# Minibinder substitutions against a Staphylococcus TIGR01741 family protein

The target is a TIGR01741 family protein from Staphylococcus.

Target sequence: MSFESKLNKQYNKIANHVSDMIPGPWEKVYLVAYMKGYASQVIFFFTVPQKDELYYSEHIPKDFGVSRDKYGQRVFRLCDLFDDLNAIFVKYGQEQFGTCEFDFTIEGNLNVSFEYIDWKASNFSPSEKFDYYRYKKFGILPKFQYQIDDLHVVEKYVKENQGK

Starting minibinder sequence: MVIRVYSRDTGDLVKEIDAEEPDLEDPDTMEEIIAAIAAHLGDPDIVVLINRFPGGADLTVVTSDGDERHFDVPIRPR

Computed backbone of the complex, before any changes:
């Protein structure tokens, strides 16, 4: 048994690494990985106990006083873990994903989902995909009109490439 | 083709460059963009970290007093 078992092991490595990246107590994690044959962008958002606030992973150095250098090393490791996940798909002859999402809680509930969108064929920036994820996941629109316009282009691309 | 430089923090359009074959690897183009950002921030001593991709760039700018500012640099047809 192997594909599903290897996936579950890799899922646990990723979730444990993300948990280690968060310096204090947390309750929920929402992660997205965007792939272009390699992990081109991995970000996550998390909640902490007794706060009605959504924390952004790239703000961890500022919000928690973590060395930006150490944070960067942990981000590189996280990208490597998603490259390893992709390598499992390759080894077992599976279609390679363009997007992977993790939703998990401190209680151990974990949901992993995949989209097979070809981001390599697009010119979307990391900022545009960040805005897209935040809107799709949390209903949060970007503040400025040029960002909203770009968000709608990403939405259209995803709709036109679903099931293709 | 048009290079546009936006502040992600304020939404301001900081610079617009018309070019038939825009190239963010071109040092003159980048010097023009960096100069526009420095003028926008009122800070001649910025450090610019550039993340290039086919559709443009994302810029992280470190000001002389250590703040981080973010700029989107899309390349689009006019």
């Amino acid at each position: 048994m192997s594909f599903e078992s290897k996936l579950n092991k890799q899922y646990n490595k990723i979730a444990n690494h993300v948990s280690d990246m968060i310096p204090g107590p947390w309750e929920k994690v929402y992660l997205v990985a965007y792939m272009k044959g390699y992990a081109s962008q991995v970000i996550f958002f998390f909640t902490v106990p007794q706060k009605d606030e959504l924390y952004y992973s790239e703000h961890i150095p500022k919000d928690f006083g973590v060395s930006r250098d150490k944070y960067g090393q942990r981000v590189f490791r996280l990208c490597d873990l998603f490259d390893d996940l992709n390598a499992i798909f390759v080894k077992y002859g599976q279609e390679q994903f363009g997007t992977c999402e993790f939703d998990f809680t401190i209680e151990g509930n974990l949901n992993v989902s995949f989209e097979y969108i070809d981001w390599k064929a697009s010119n979307f920036s990391p900022s545009e995909k960040f805005d897209y994820y935040r809107y799709k996941k949390f209903g949060i629109l970007p503040k400025f009109q040029y960002q909203i316009d770009d968000l709608h282009v990403v939405e259209k691309y995803v709709k036109e490439n679903q099931g293709k | 083709m048009v290079i546009r430089v936006y502040s992600r923090d304020t939404g301001d359009l900081v610079k617009e460059i018309d070019a038939e074959e825009p190239d963010l690897e071109d040092p003159d183009t980048m010097e023009e963009i960096i100069a526009a950002i420095a003028a926008h921030l009122g800070d001649p001593d910025i450090v610019v970290l550039i993340n290039r991709f086919p559709g443009g760039a994302d810029l992280t700018v470190v000001t002389s007093d250590g703040d981080e500012r973010h700029f989107d640099v899309p390349i689009r047809p006019r």

All structures and outcomes here are computed predictions, and none has been checked by experiment.

## Asp9Phe

The Asp9Phe mutant is far inferior to the starting design by the score. Binder Asp9 sits in a loop and only grazes the target's Phe144. A phenylalanine might seem a natural partner for that ring, but the mutant cannot be placed on the target with confidence, so the contacts offer no explanation. The starting design remains the incumbent.

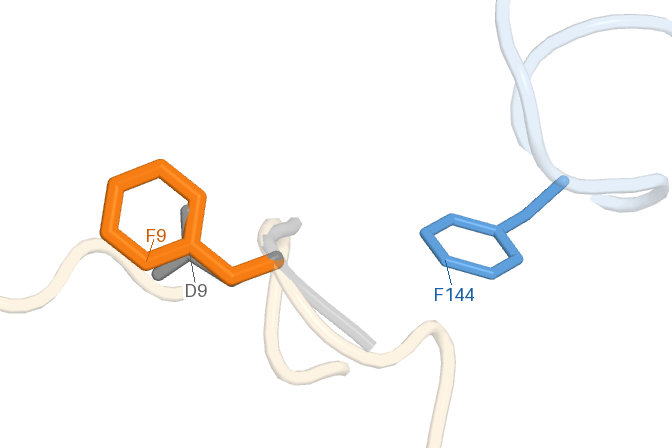
Asp9Phe beside target Phe144, with the old side chain in gray, the new one in orange and the target's residues in blue. Throughout, dashed lines are the polar contacts of just the one model drawn; a bond that most other predictions lack is treated as absent in the text.

## Pro74Lys

With Pro74Lys, the design is superior by the score. The proline, in the binder's fifth strand, has no lasting contact with the target. Lysine forms salt bridges with the target's Glu128 and Asp150 and lies against its Tyr146.

Lysine probably suits this spot because its hydrocarbon stem can rest on the ring while its charged tip meets the acids. Removing a proline may also help the strand. Binder Asp72 gives up its hydrogen bond to target Ser127, evidently at a tolerable cost, and Lys74 is carried forward.

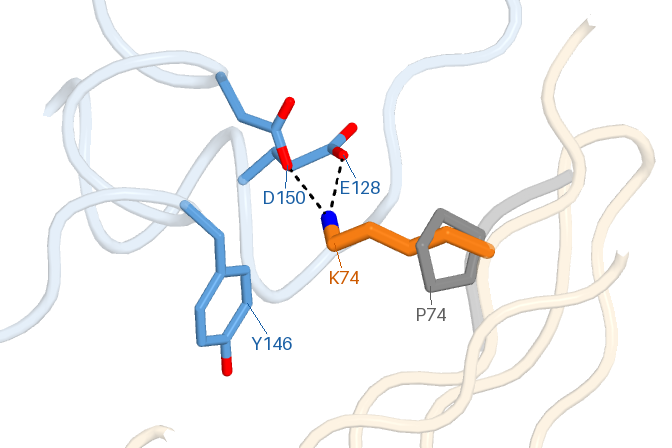
Pro74Lys with target Glu128, Tyr146 and Asp150.

## Gly42Asp

Gly42Asp leaves the design about level with the incumbent. Neither glycine nor aspartate at this binder loop position makes steady contact with the target, so the added charge presumably has nothing there to act on. Gly42 stays.

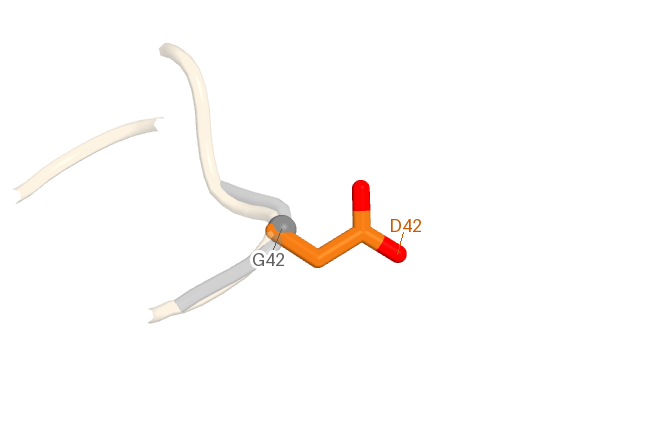
Gly42Asp, with no target residue near enough to be drawn.

## Tyr6Ile and Lys74Phe

Together, Tyr6Ile and Lys74Phe give a far inferior mutant. In the incumbent, Tyr6 on the binder's first strand and Lys74 both pack against target Tyr146, and the lysine also pairs with target Glu128 and Asp150.

No reliable binding arrangement is predicted for the mutant. Losing the ring at position 6 or the charge at position 74 could each be harmful, and this pair cannot separate them. Both substitutions are dropped.

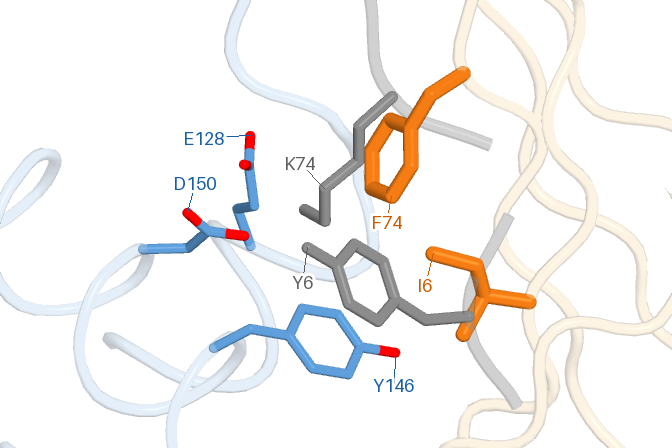
Tyr6Ile and Lys74Phe with target Glu128, Tyr146 and Asp150.

## Ser7Gln

By the score, Ser7Gln is superior to the incumbent. Serine and glutamine at this first-strand position both merely brush target Tyr146. The new contact appears next door, where binder Arg8 gains a backbone hydrogen bond with target Gln147.

The benefit may therefore be indirect, with glutamine helping to position the loop that follows the strand. The mutant becomes the incumbent, carrying Gln7 and Lys74.

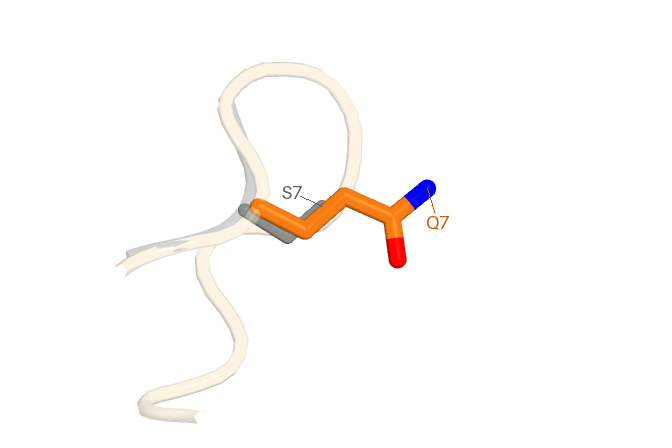
Ser7Gln, with no target residue close enough to appear.

## Arg8Trp

Replacing binder Arg8 with tryptophan makes the design inferior by the score. The arginine reaches from its loop to form a salt bridge with target Asp131. Tryptophan keeps the backbone hydrogen bond with target Gln147 but has no charge to offer the aspartate.

Binder Asp58 also loses a hydrogen bond to target Ser127, which suggests that arginine helps organize the neighboring polar contacts. Arg8 is retained.

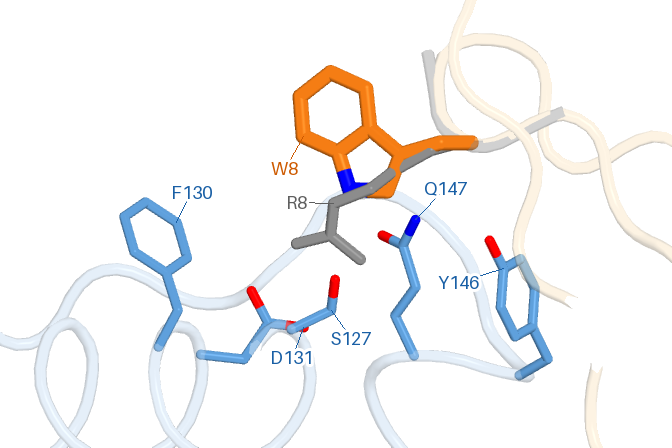
Arg8Trp with target Ser127, Phe130, Asp131, Tyr146 and Gln147.

## Arg8Lys

The Arg8Lys mutant is far inferior to the incumbent. Lysine preserves the backbone hydrogen bond with target Gln147, but it hydrogen-bonds to target Ser127 instead of pairing with Asp131. Binder Asp58 again loses a hydrogen bond to that serine.

Positive charge alone is apparently not enough: the site seems to need arginine's longer reach and flat guanidinium group. The contacts do not make clear why lysine fares worse than tryptophan. The incumbent is unchanged.

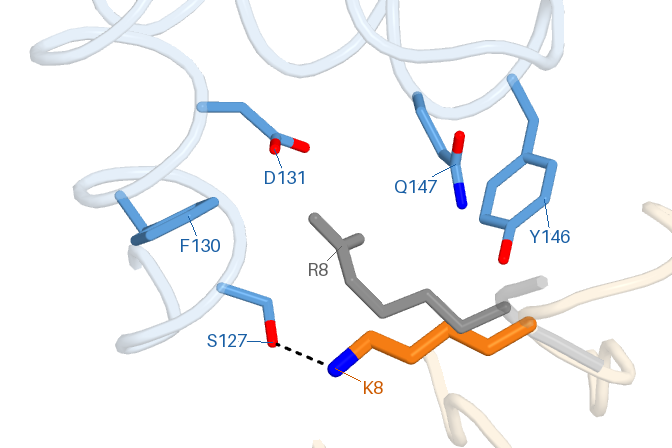
Arg8Lys with target Ser127, Phe130, Asp131, Tyr146 and Gln147.

## Tyr6Trp and Gly55Ala

Combining Tyr6Trp with Gly55Ala yields a superior design by the score. Binder Trp6 packs against target Tyr146, as the tyrosine did. Ala55, in a binder loop, stays only marginally in touch with target Asn123, much like the glycine.

The larger indole could cover Tyr146 more fully, and alanine could stiffen its loop. Neither substitution is tested alone, so neither can be given the credit. Both join Gln7 and Lys74 in the new incumbent.

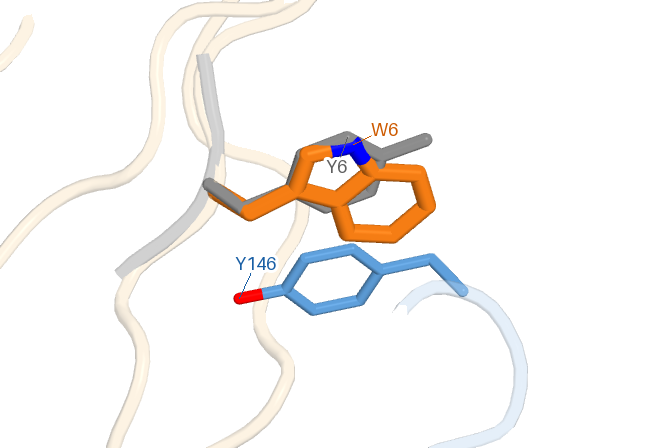
Tyr6Trp against target Tyr146.

## Trp6Ile

Trp6Ile turns out far inferior by the score. Isoleucine still touches target Tyr146, but binder Lys74 no longer packs against target Asp150. A short, branched side chain probably cannot replace the broad face of an aromatic ring, even though it is hydrophobic. The earlier double mutant containing Ile6 fits this reading, and Trp6 stays.

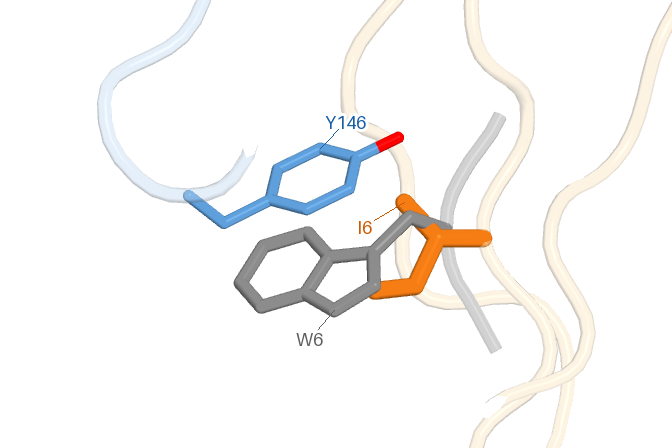
Trp6Ile against target Tyr146.

## Trp6Arg

With Trp6Arg, the design is likewise far inferior to the incumbent. Arginine lies against target Tyr146, yet packing is lost elsewhere: binder Lys74 no longer rests on target Tyr146 or Asp150, and binder Pro54 leaves target Asn123.

Since isoleucine and arginine both reach Tyr146, merely touching it seems insufficient. An aromatic ring here may set how the rest of the binder sits. The substitution is discarded.

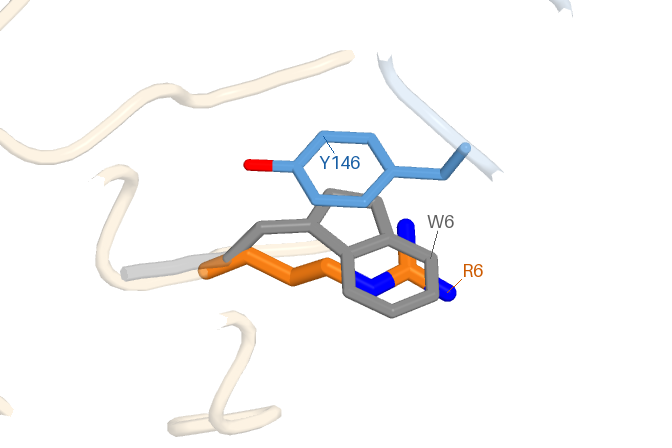
Trp6Arg against target Tyr146.

## Asp9Ile

The score rates Asp9Ile inferior to the incumbent. Like the aspartate, isoleucine makes only glancing contact with target Phe144, so the interface shows no clear cause. Both hydrophobic replacements at position 9 fare poorly, perhaps because aspartate supports the shape of the binder loop that carries Arg8. Asp9 is kept.

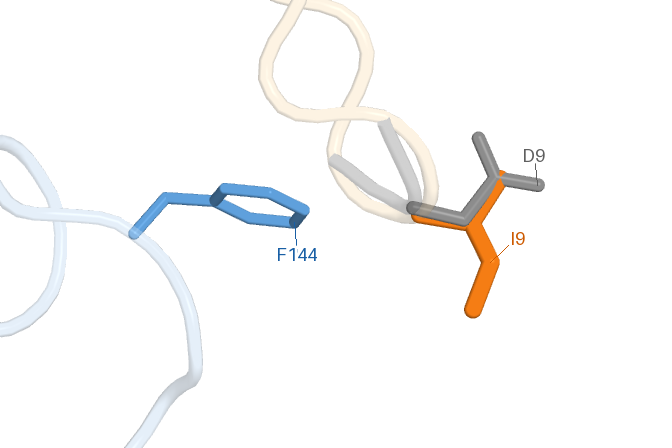
Asp9Ile beside target Phe144.

## Glu68Arg

Reversing a binder charge with Glu68Arg gives an inferior mutant. Glu68, on the fifth strand, forms a salt bridge with the target's Arg68, which happens to share its number. The new arginine packs against the target's arginine, bringing like charges close together. Trading attraction for repulsion is the likely cost, and the binder keeps its glutamate.

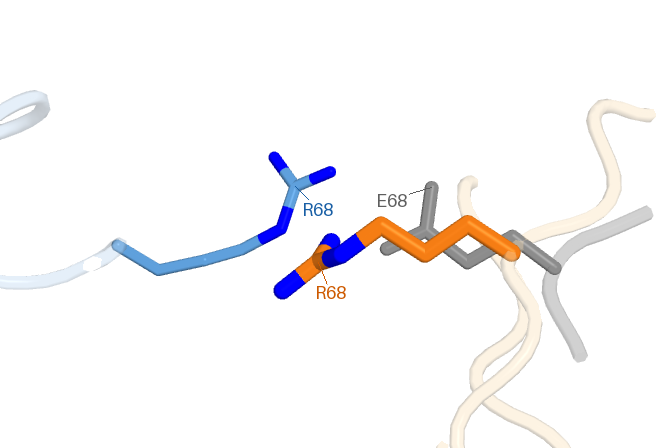
Binder Glu68Arg facing the target's Arg68.

## Gly11Met and Phe53His

The mutant carrying Gly11Met and Phe53His is far inferior by the score. In the incumbent, loop residue Gly11 lightly touches target Phe144 and Tyr146, while Phe53 on the third strand packs against target Ser125 and Pro126.

The mutant's placement on the target is uncertain. Methionine may strain a loop suited to glycine, or the smaller, more polar histidine may cover the proline less well. Either or both could be responsible, and neither is adopted.

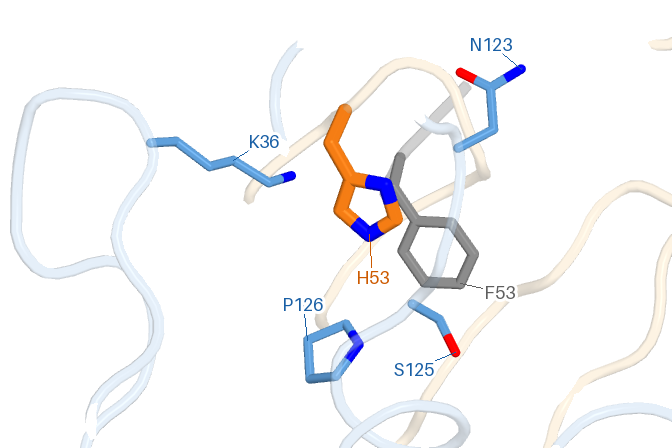
Phe53His with target Lys36, Asn123, Ser125 and Pro126.

## Arg8Asp and Phe53Ala

Pairing Arg8Asp with Phe53Ala leaves the design far inferior to the incumbent. Binder Arg8 packs on target Ser127, pairs with Asp131 and has the backbone hydrogen bond with Gln147. Binder Phe53 covers target Ser125 and Pro126.

The prediction settles on no trustworthy complex for this mutant. Aspartate would put a negative charge near Asp131, and alanine would remove the ring from Pro126. The other position 8 mutants suggest that losing arginine is costly in itself, but alanine's share is unknown. Both substitutions are set aside.

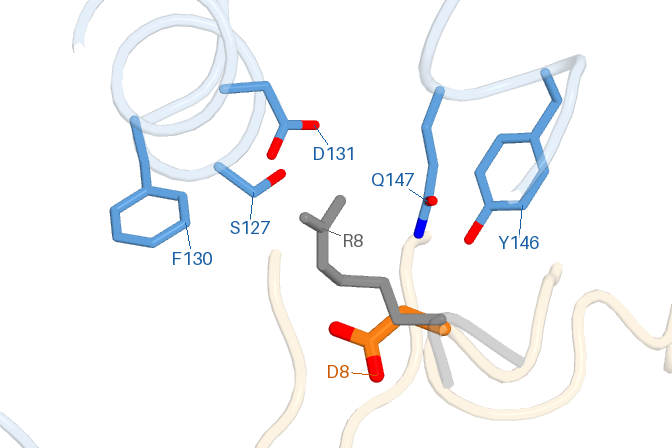
Arg8Asp with target Ser127, Phe130, Asp131, Tyr146 and Gln147.

## Arg8Lys with Trp6 and Ala55 present

Made in the incumbent that now carries Trp6 and Ala55, Arg8Lys is again far inferior by the score. Lysine hydrogen-bonds to target Ser127, while the salt bridge with Asp131, the packing on Ser127 and the backbone hydrogen bond with Gln147 all disappear.

Binder Asp58 loses a hydrogen bond to Ser127, and binder Glu68 loses its salt bridge with target Arg68. The repeated outcome strengthens the inference that this position needs arginine's shape as well as its charge, and Arg8 remains.

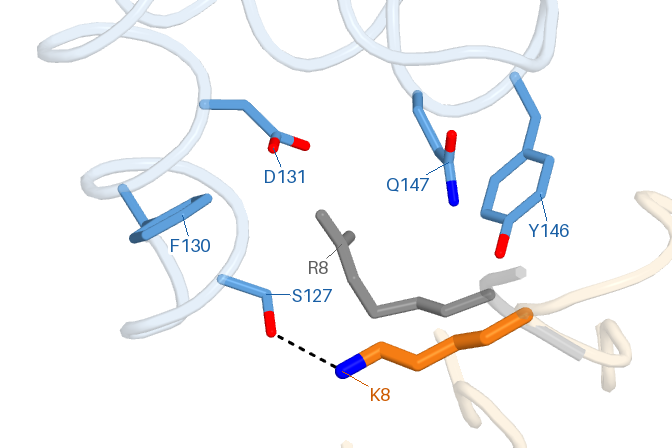
Arg8Lys with target Ser127, Phe130, Asp131, Tyr146 and Gln147.

## Arg76Leu

Arg76Leu makes the design far inferior by the score. Binder Arg76, on the fifth strand, forms salt bridges with target Glu128 and Asp150, whereas leucine holds no steady contact with the target. Packing against target Asn123 also shifts from binder Pro54 to Ala55.

The acidic patch appears to favor having both Lys74 and Arg76, since the lysine alone does not compensate. Arg76 stays.

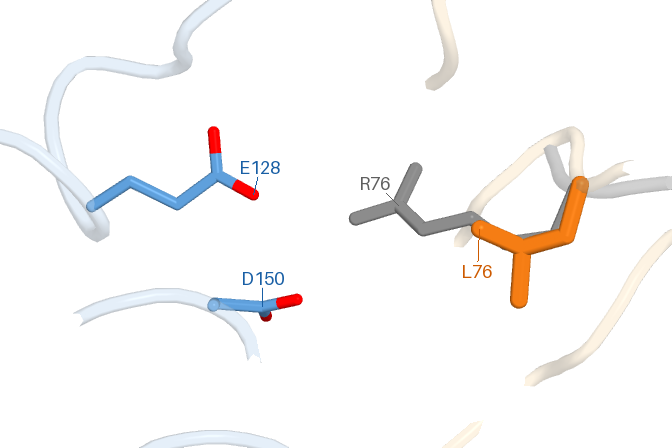
Arg76Leu with target Glu128 and Asp150.

## Asp58Arg and Asp72Val

Against the incumbent, the Asp58Arg and Asp72Val double mutant is far inferior. Asp58, on the binder's fourth strand, hydrogen-bonds to the backbone and side chain of target Ser127. Asp72, on the fifth, hydrogen-bonds to target Tyr146 and packs against it.

The mutant has no dependable predicted position on the target. Neither new side chain can accept hydrogen bonds as a carboxylate does, which may explain the result, although their separate effects are unknown. Both aspartates are retained.

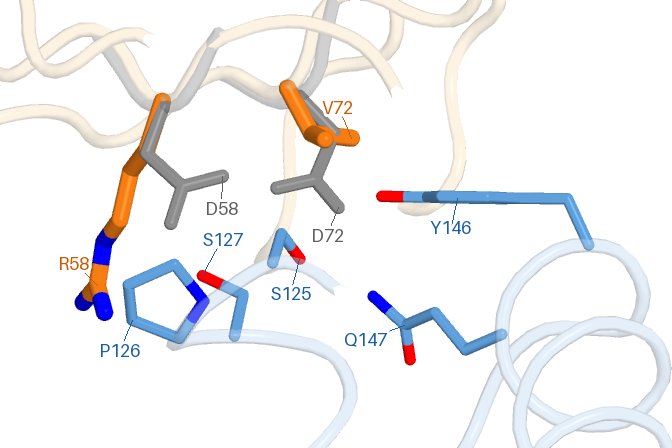
Asp58Arg and Asp72Val laid onto the earlier design's pose, with target Ser125, Pro126, Ser127, Tyr146 and Gln147.

## The final design

The best design overall carries Tyr6Trp, Ser7Gln, Gly55Ala and Pro74Lys. It is far superior to the starting design by the score, and its interface is predicted with confidence.

Final sequence: MVIRVWQRDTGDLVKEIDAEEPDLEDPDTMEEIIAAIAAHLGDPDIVVLINRFPAGADLTVVTSDGDERHFDVKIRPR

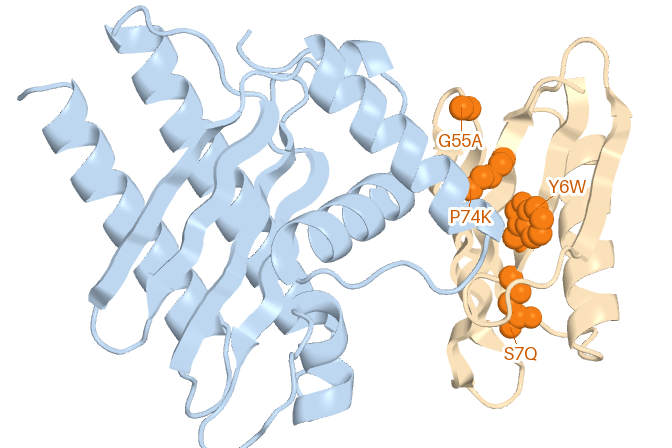
The whole final complex, with the target in pale blue, the binder in pale orange and the side chains that differ from the start as orange spheres.

## What this target wants from a binder

The predictions favor complementary charges at the target's charged residues. Binder Lys74 and Arg76 meet the acidic patch of Glu128 and Asp150, and binder Glu68 meets target Arg68. At target Asp131 they favor arginine specifically at binder position 8, which also forms the backbone hydrogen bond with Gln147.

They also favor an aromatic side chain at position 6 against target Tyr146, flanked by Asp72 and the stem of Lys74. Binder Phe53 covers target Ser125 and Pro126, Pro54 rests on Asn123, and Asp58 hydrogen-bonds to Ser127. Keeping the ring at 53 and the aspartates at 58 and 72 is the cautious choice, though these are changed only in double mutants. Gln7 appears to help indirectly, and Ala55 is supported only in combination with Trp6.

The predictions disfavor isoleucine or arginine at position 6, lysine or tryptophan at 8, bulky hydrophobic residues at 9, a positive charge at 68 and an uncharged leucine at 76.